Student: The target is a DUF427 domain-containing protein from Pseudomonadota: MTGPSITITPNPHRIRVMLGGTIVAETTRALTLREGAMPPVLYIPREDAEMDLFARTAHRTHCPHKGDASYFSLTAGGVERANAVWSYETPFPAVAAIKDHLAFYPGKVDAIEEFED

The starting antibody Fv, numbered sequentially along each chain, is: VH: DVQLQESGPSLVKPSQTLSLTCSVTGDSVSDDGWSWIRKFPGNRLEYMGYVNHDGYTFYNPSLKSRISITRDTSKNQYYLDLNSVTTEDTATYYCANIGLEYWGQGTLVTVSA VL: DIVLTQSPATLSVTPGNSVSLSCRASQSILDNLHWYQQKSHESPRLLIKAASELESGIPSRFSGSGSGTDFTLSINSVETEDFGMYFCQQSRTHPMTFGGGTKLEIK

In silico complex, binder last:
């Protein structure tokens, strides 16, 4: 395994994800996942997302460090983004904390906003 | 041991496309994300973009639609294409994994008429 | 873009002495600050991640501290192999950016 160690910590800030002028998720319980010097990835609990806007797809990927990811397309405000969201529903034990959380590709949403207050 | 090696031309004319290859050994290109970074004369480093293990790409907005990063998992390689180059694109180009832990040696590309 | 300002630009030191290198961010990046070493004719080498986490294989004389906007790389008892360029890099906000570097040179 050549990848860096992974750390997962609670994000202390309010996180908001926007698409089509719509808030598709907003949470104060996001997790920050870090791998090496990569930009952190925010993992958002499904309870804090407007899941009616998310449609599960047949797309799958495998991360050798996290496991198999399931995918959702996102439709909001008349805008559709295919496979914009991934989620580890059976993560490896080392990253179990992100189980069933949602992560968003920055280029497939309008914004992922982090409010320091 | 993960090793990365850049290859491609050392001289490119203005308005042409700069095309570089990174050959990866000791890991599979499909098992990580892969970046391009460049260092200008005067020691300024610029993060150019990445392609992730799932095929998703991110590009620095400063490069806009000029940049393309692709991969060929059967050759265990990934690539940089930078269109419409100018002398300001003269730099040493590095490939690296997405976590910036493993870097290639770097290759100097000069853009000159 | 987040600007990282490194100081001093050049730091001359006699081997055996200790030094500190500064990196200041134009806005808070929390602990999303990483340090690299680059010697002449070599590629960058990751030293410190997340402000203070020493990368595997890096000597313990290197340490990092800080959060928010002000960060420090410390080298206790500088050795001759430590001379070269040092860069900070932030990963808080896209695009990721690097500082302008500090050159550590023999006095």
């Amino acid at each position: 395994m050549t990848g860096p160690s992974i750390t997962i910590t609670p994000n202390p800030h309010r996180i908001r994800v926007m698409l089509g002028g719509t808030i598709v998720a907003e949470t104060t319980r996001a997790l920050t996942l870090r791998e090496g010097a990569m930009p952190p990835v925010l993992y958002i609990p499904r309870e804090d997302a407007e899941m009616d806007l998310f449609a599960r797809t047949a797309h799958r990927t495998h991360c050798p460090h996290k496991g198999d990811a399931s995918y959702f397309s996102l439709t909001a405000g008349g805008v559709e983004r295919a496979n914009a969201v991934w989620s580890y529903e059976t993560p490896f034990p080392a990253v179990a904390a992100i189980k069933d959380h949602l992560a968003f590709y920055p280029g497939k949403v309008d914004a992922i906003e982090e409010f320091e207050d | 041991d993960v090793q990365l090696q850049e290859s491609g031309p050392s001289l490119v004319k203005p308005s042409q496309t700069l095309s570089l290859t990174c050959s990866v050994t000791g890991d599979s290109v499909s098992d990580d994300g892969w970046s391009w970074i460049r260092k200008f004369p005067g020691n300024r480093l610029e993060y150019m973009g990445y392609v992730n293990h799932d095929g998703y790409t991110f590009y620095n907005p400063s490069l806009k639609s000029r940049i393309s990063i692709t991969r060929d998992t059967s050759k265990n390689q990934y690539y940089l294409d930078l269109n419409s180059v100018t002398t300001e694109d003269t730099a040493t180009y590095y490939c690296a994994n997405i976590g910036l832990e493993y870097w290639g040696q770097g290759t100097l590309v000069t853009v000159s008429a | 873009d987040i600007v990282l300002t490194q100081s001093p630009a050049t730091l001359s030191v006699t081997p055996g002495n200790s030094v500190s290198l500064s990196c200041r961010a134009s806005q808070s990046i929390l602990d999303n600050l990483h340090w690299y070493q680059q010697k002449s004719h070599e590629s960058p080498r990751l030293l410190i991640k997340a402000a203070s986490e020493l990368e595997s294989g890096i000597p313990s004389r290197f340490s990092g501290s800080g959060s928010g906007t002000d960060f420090t790389l410390s080298i206790n008892s500088v050795e001759t192999e430590d001379f070269g360029m040092y860069f900070c890099q932030q990963s808080r906000t896209h695009p990721m950016t690097f500082g302008g570097g500090t050159k550590l040179e023999i006095k």

Tutor: Every structure and every effect on binding discussed here is a computed prediction, not a measurement.

Student: The first step pairs heavy Y56V with light M96S. The tyrosine lies against target Y105 and hydrogen-bonds to the backbone of target G107, while the methionine touches target P39. What happens?

Tutor: The modelled interface deteriorates, with no reliable placement of the antibody, so the start remains the parent. Both smaller side chains probably give up useful packing, though their effects can't be separated.

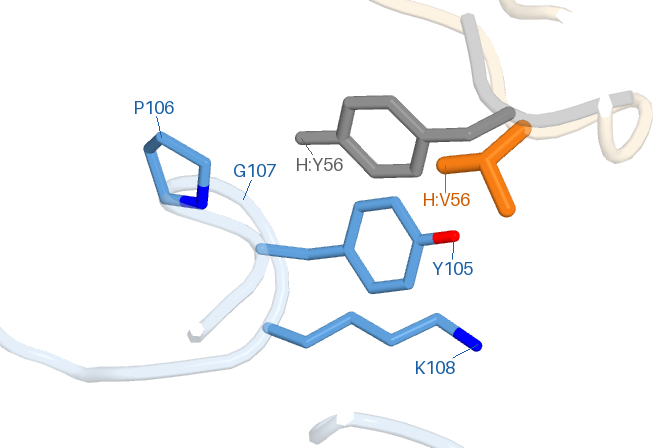
Heavy Y56V near target Y105 and G107, with the old side chain gray, the new one orange and target residues blue. These views use one predicted model apiece and draw its polar contacts as dashes; the text goes by what most predictions agree on, which may be fewer bonds.

Student: What about heavy D27G with heavy D54Q? D27 grazes target T2, while D54 touches target T61 and Y105 and hydrogen-bonds to target Y71 and Y105.

Tutor: The pair is predicted to destabilize the complex and is dropped. The binding geometry becomes uncertain. Glutamine may be too long for aspartate's hydrogen bonds, or glycine may loosen CDR-H1.

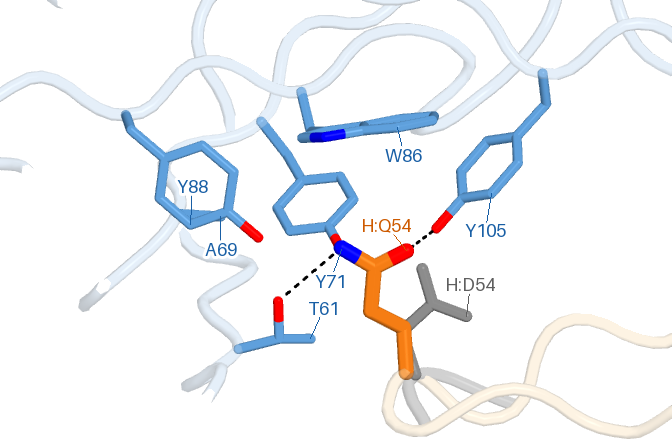
Heavy D54Q near target T61, Y71 and Y105.

Student: In CDR-H3, heavy I98 rests on target M38, and heavy G99 shares a backbone hydrogen bond with target A37. How do I98S and G99L fare?

Tutor: The modelled interface deteriorates, and the parent stays. No dependable arrangement emerges, but serine plausibly loses hydrophobic contact, while leucine may disturb the backbone pairing.

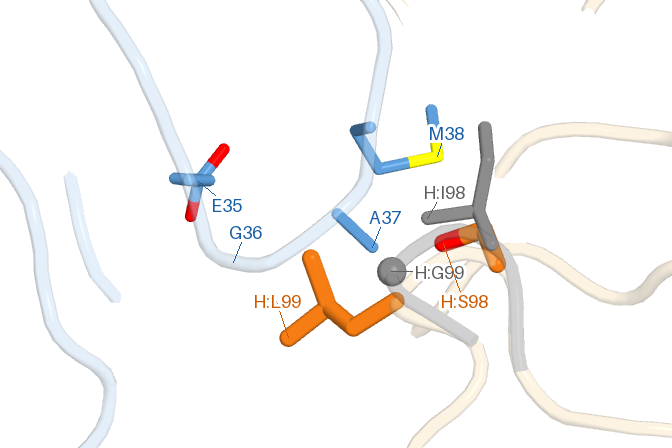
Heavy I98S and G99L beside target A37 and M38.

Student: Light H94 only brushes target P39. Does H94N matter?

Tutor: It is predicted to stabilize the complex and joins the parent. Asparagine still hardly reaches P39, but heavy H53 gains a hydrogen bond to the backbone of target H62, and light S91 meets target M38. The benefit may be an indirect change in fit.

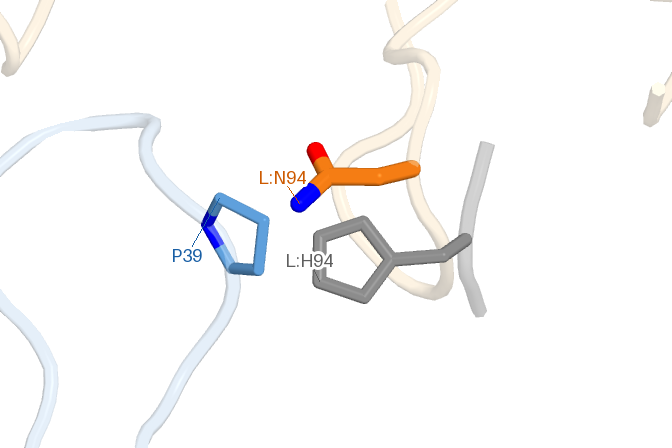
Light H94N beside target P39.

Student: Light L30 leans on target H13. What does L30K do?

Tutor: Predicted stability is about the same, so leucine stays. Lysine hydrogen-bonds to H13 and forms a salt bridge with target E114, while light R92 gains one with target E116. The cost of stripping water from these charges may cancel their attraction.

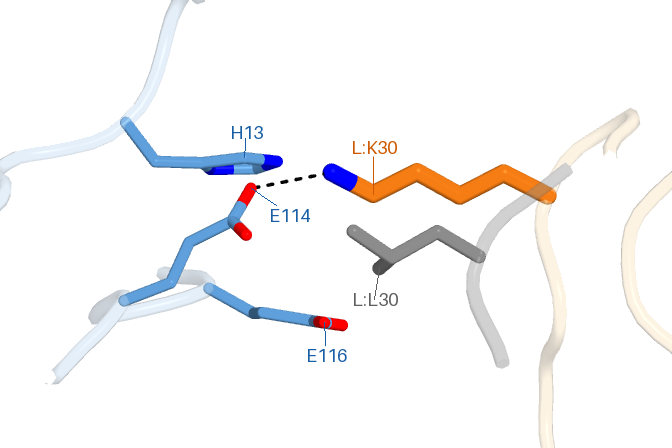
Light L30K near target H13, E114 and E116.

Student: And heavy E101F, where the glutamate sits against target P4?

Tutor: The modelled interface holds level, and the replacement isn't kept. Phenylalanine touches the same proline, suggesting that this contact needs neither a charge nor a ring.

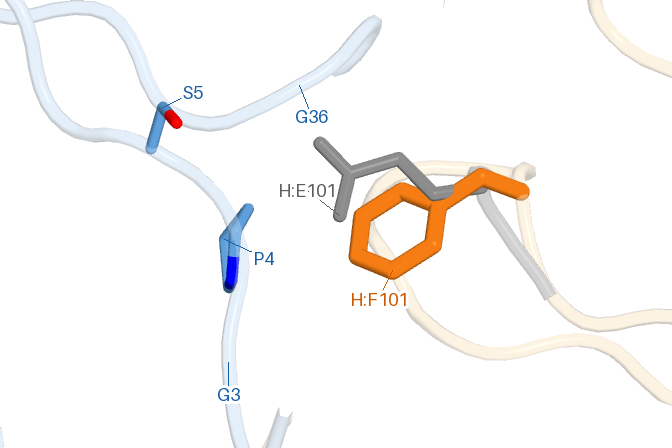
Heavy E101F near target P4 and G36.

Student: Heavy D32 skims target G3 and P4. What comes of D32T?

Tutor: The prediction hardly moves, so the parent stands. Threonine only skims P4, and the position seems peripheral.

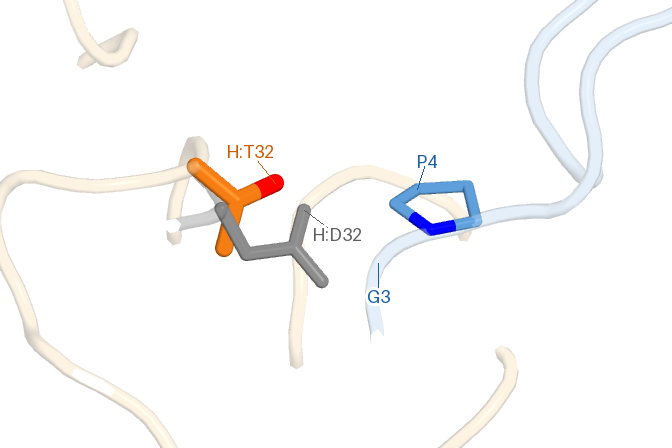
Heavy D32T beside target G3 and P4.

Student: This step combines heavy G99S and light S91T. The glycine has its backbone bond to target A37, and the serine contacts target M38 and P39. What is the result?

Tutor: Together they are predicted to destabilize the complex, and the pair is discarded. The antibody can't be placed with confidence. Threonine's extra methyl might crowd the target loop, or losing glycine might strain CDR-H3.

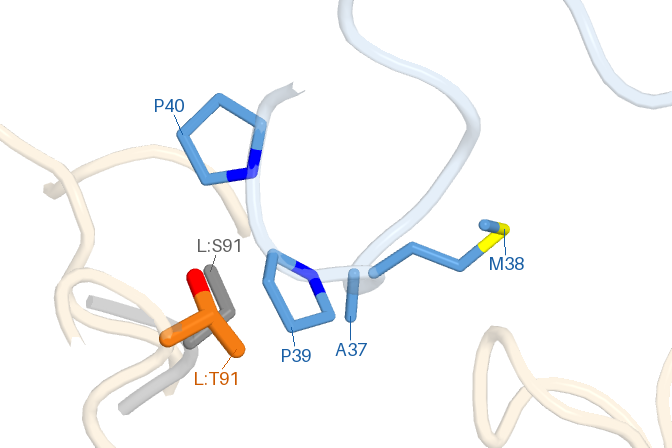
Light S91T near target M38 and P39.

Student: Light D31 forms a salt bridge with target R34. What if D31E lengthens it?

Tutor: The modelled interface improves, giving a new parent. Glutamate only grazes R34 here, while light R92 gains a salt bridge with target E116. That may contribute, but the same bridge brings no net gain with light L30K, so the contacts don't fully explain this.

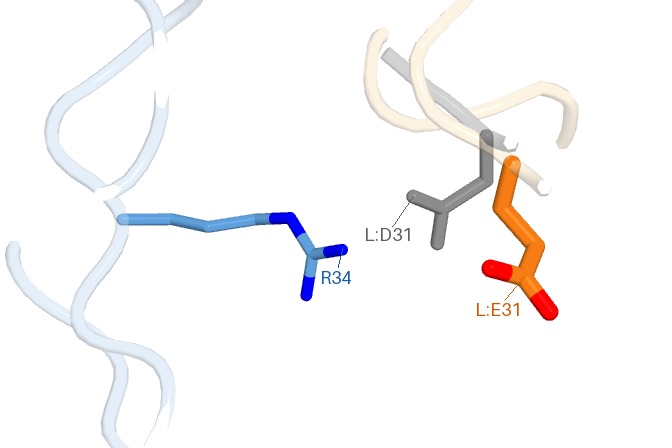
Light D31E beside target R34.

Student: Neither heavy S35 nor heavy Y50 consistently touches the target. What do S35G and Y50L do?

Tutor: The modelled interface deteriorates, so neither is kept. The new residues make no steady contact either, yet heavy Y56 loses its bond to target G107 and light R92 its bridge to target E116. The original side chains may support the binding loops.

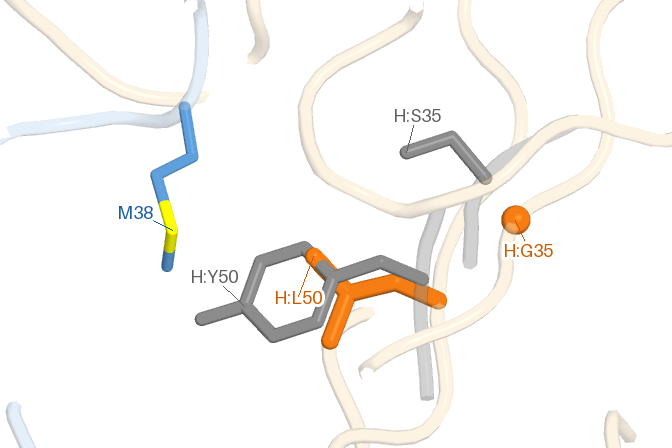
Heavy S35G and Y50L with target M38.

Student: What about heavy G99S alone, at the glycine whose backbone pairs with target A37?

Tutor: It is predicted to stabilize the complex and is carried forward. Serine keeps the backbone bond and touches target P4, and heavy L100 settles against A37, suggesting a snugger fit. This makes light S91T the likely culprit in the earlier pair, although the parent has changed since.

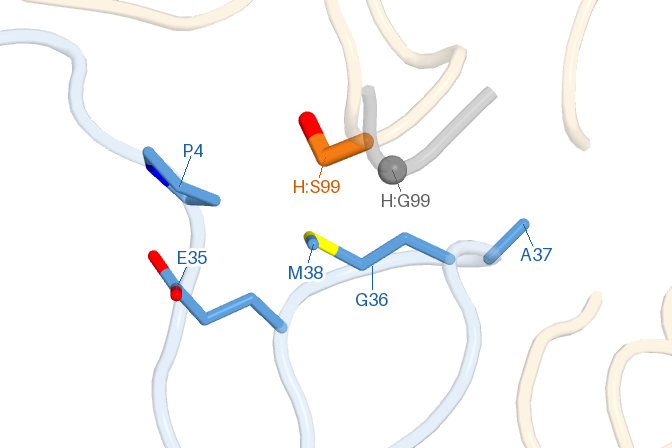
Heavy G99S near target P4 and A37.

Student: Light R92 makes a salt bridge with target E114. How does R92K compare?

Tutor: The modelled interface is about as good, and arginine stays. Lysine keeps the bridge, and light N32 picks up contact with target P40. Either positive side chain seems to serve.

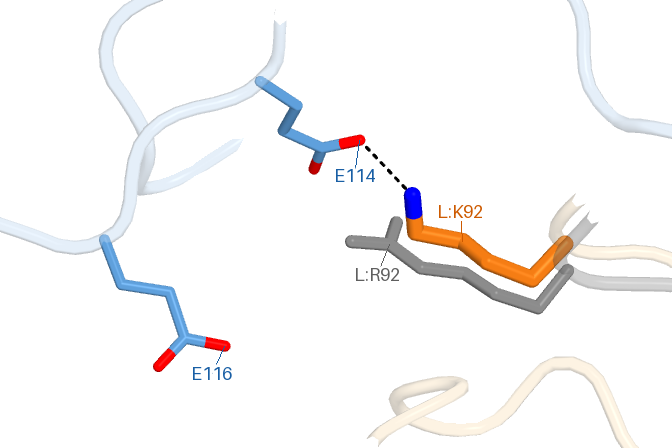
Light R92K near target E114 and E116.

Student: Next come heavy T57I and S99Y. T57 has no lasting target contact, while S99 touches target P4 and bonds to target A37. What follows?

Tutor: The modelled interface improves, and both enter the parent. Tyrosine loses the backbone bond but lies against target P4, E35 and M38, hydrogen-bonding to E35. Heavy Y50 gains contact with target M38, and light S91 with target A37. Meanwhile heavy D31 leaves target P64, heavy L100 leaves A37, and heavy Y56 loses its bond to target G107. With such a trade and two replacements, neither can take the credit.

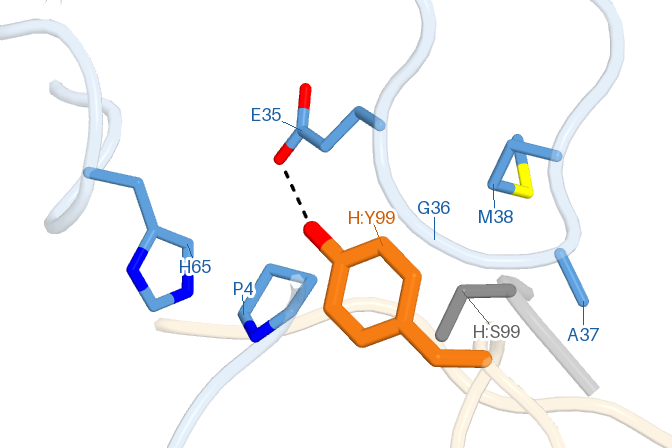
Heavy S99Y near target P4, E35 and M38.

Student: How about heavy D54F with light H34Y? The aspartate touches target T61 and hydrogen-bonds to target Y105, and the histidine rests against target A37.

Tutor: This pair is predicted to destabilize the complex severely and is rejected. There is no trustworthy geometry to inspect. Both larger rings could cause crowding, and phenylalanine can't make aspartate's hydrogen bond.

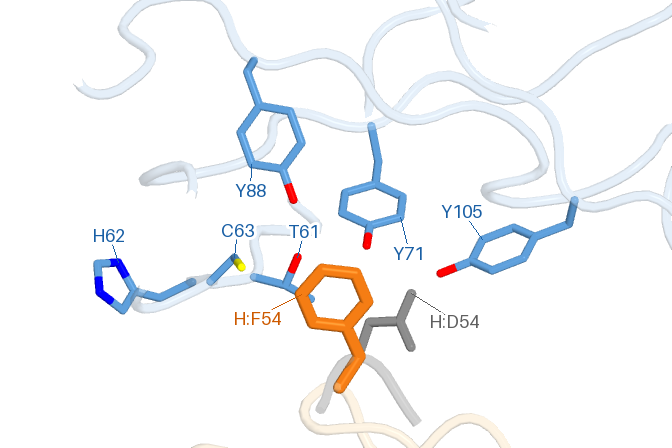
Heavy D54F near target T61, Y71 and Y105.

Student: And heavy Y99S with light P95H? The tyrosine contacts target P4, E35 and M38, while the proline has no steady target partner.

Tutor: The modelled interface improves, and both are kept. Serine restores the backbone bond to target A37. The contacts of heavy D31, Y56 and L100 return, while those gained by heavy Y50 and light S91 go. Light H95 makes no steady contact. This design differs from the earlier serine-bearing parent only by heavy T57I and light P95H, so together these appear to help indirectly, perhaps through loop shape.

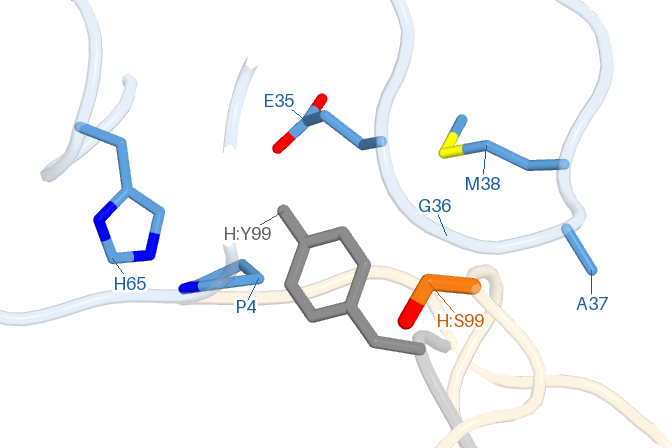
Heavy Y99S near target E35, A37 and M38.

Student: Which design is best overall?

Tutor: This last one, carrying heavy T57I and G99S and light D31E, H94N and P95H. Its modelled interface is confident and greatly improved over the start, and light E31 now forms a salt bridge with target R34. Its sequence is: VH: DVQLQESGPSLVKPSQTLSLTCSVTGDSVSDDGWSWIRKFPGNRLEYMGYVNHDGYIFYNPSLKSRISITRDTSKNQYYLDLNSVTTEDTATYYCANISLEYWGQGTLVTVSA VL: DIVLTQSPATLSVTPGNSVSLSCRASQSILENLHWYQQKSHESPRLLIKAASELESGIPSRFSGSGSGTDFTLSINSVETEDFGMYFCQQSRTNHMTFGGGTKLEIK

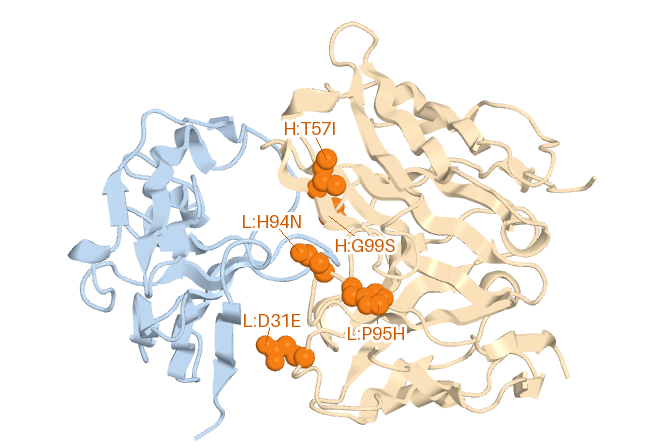
The final complex, with the target pale blue, the binder pale orange and side chains that differ from the start as orange spheres.

Student: So what does this target want from a binder?

Tutor: The predictions favor a close fit around the target loop from G36 to P40. Hydrophobic heavy I98, heavy L100 and light M96 meet it, along with light H34 and a small serine at light 91. At heavy 99, serine preserves the backbone bond to target A37, though tyrosine is also accommodated.

On one flank, they favor a short polar aspartate at heavy 54 and an aromatic tyrosine at heavy 56 against target Y105. On the other, they favor glutamate at light 31 near target R34 and a positive charge at light 92 for target E114.

They argue against added bulk at heavy 54, light 34 and light 91, and against trimming the hydrophobic contacts or the possible supports at heavy 35 and 50, although all these warnings come from paired replacements. Extra salt bridges alone don't guarantee a predicted gain.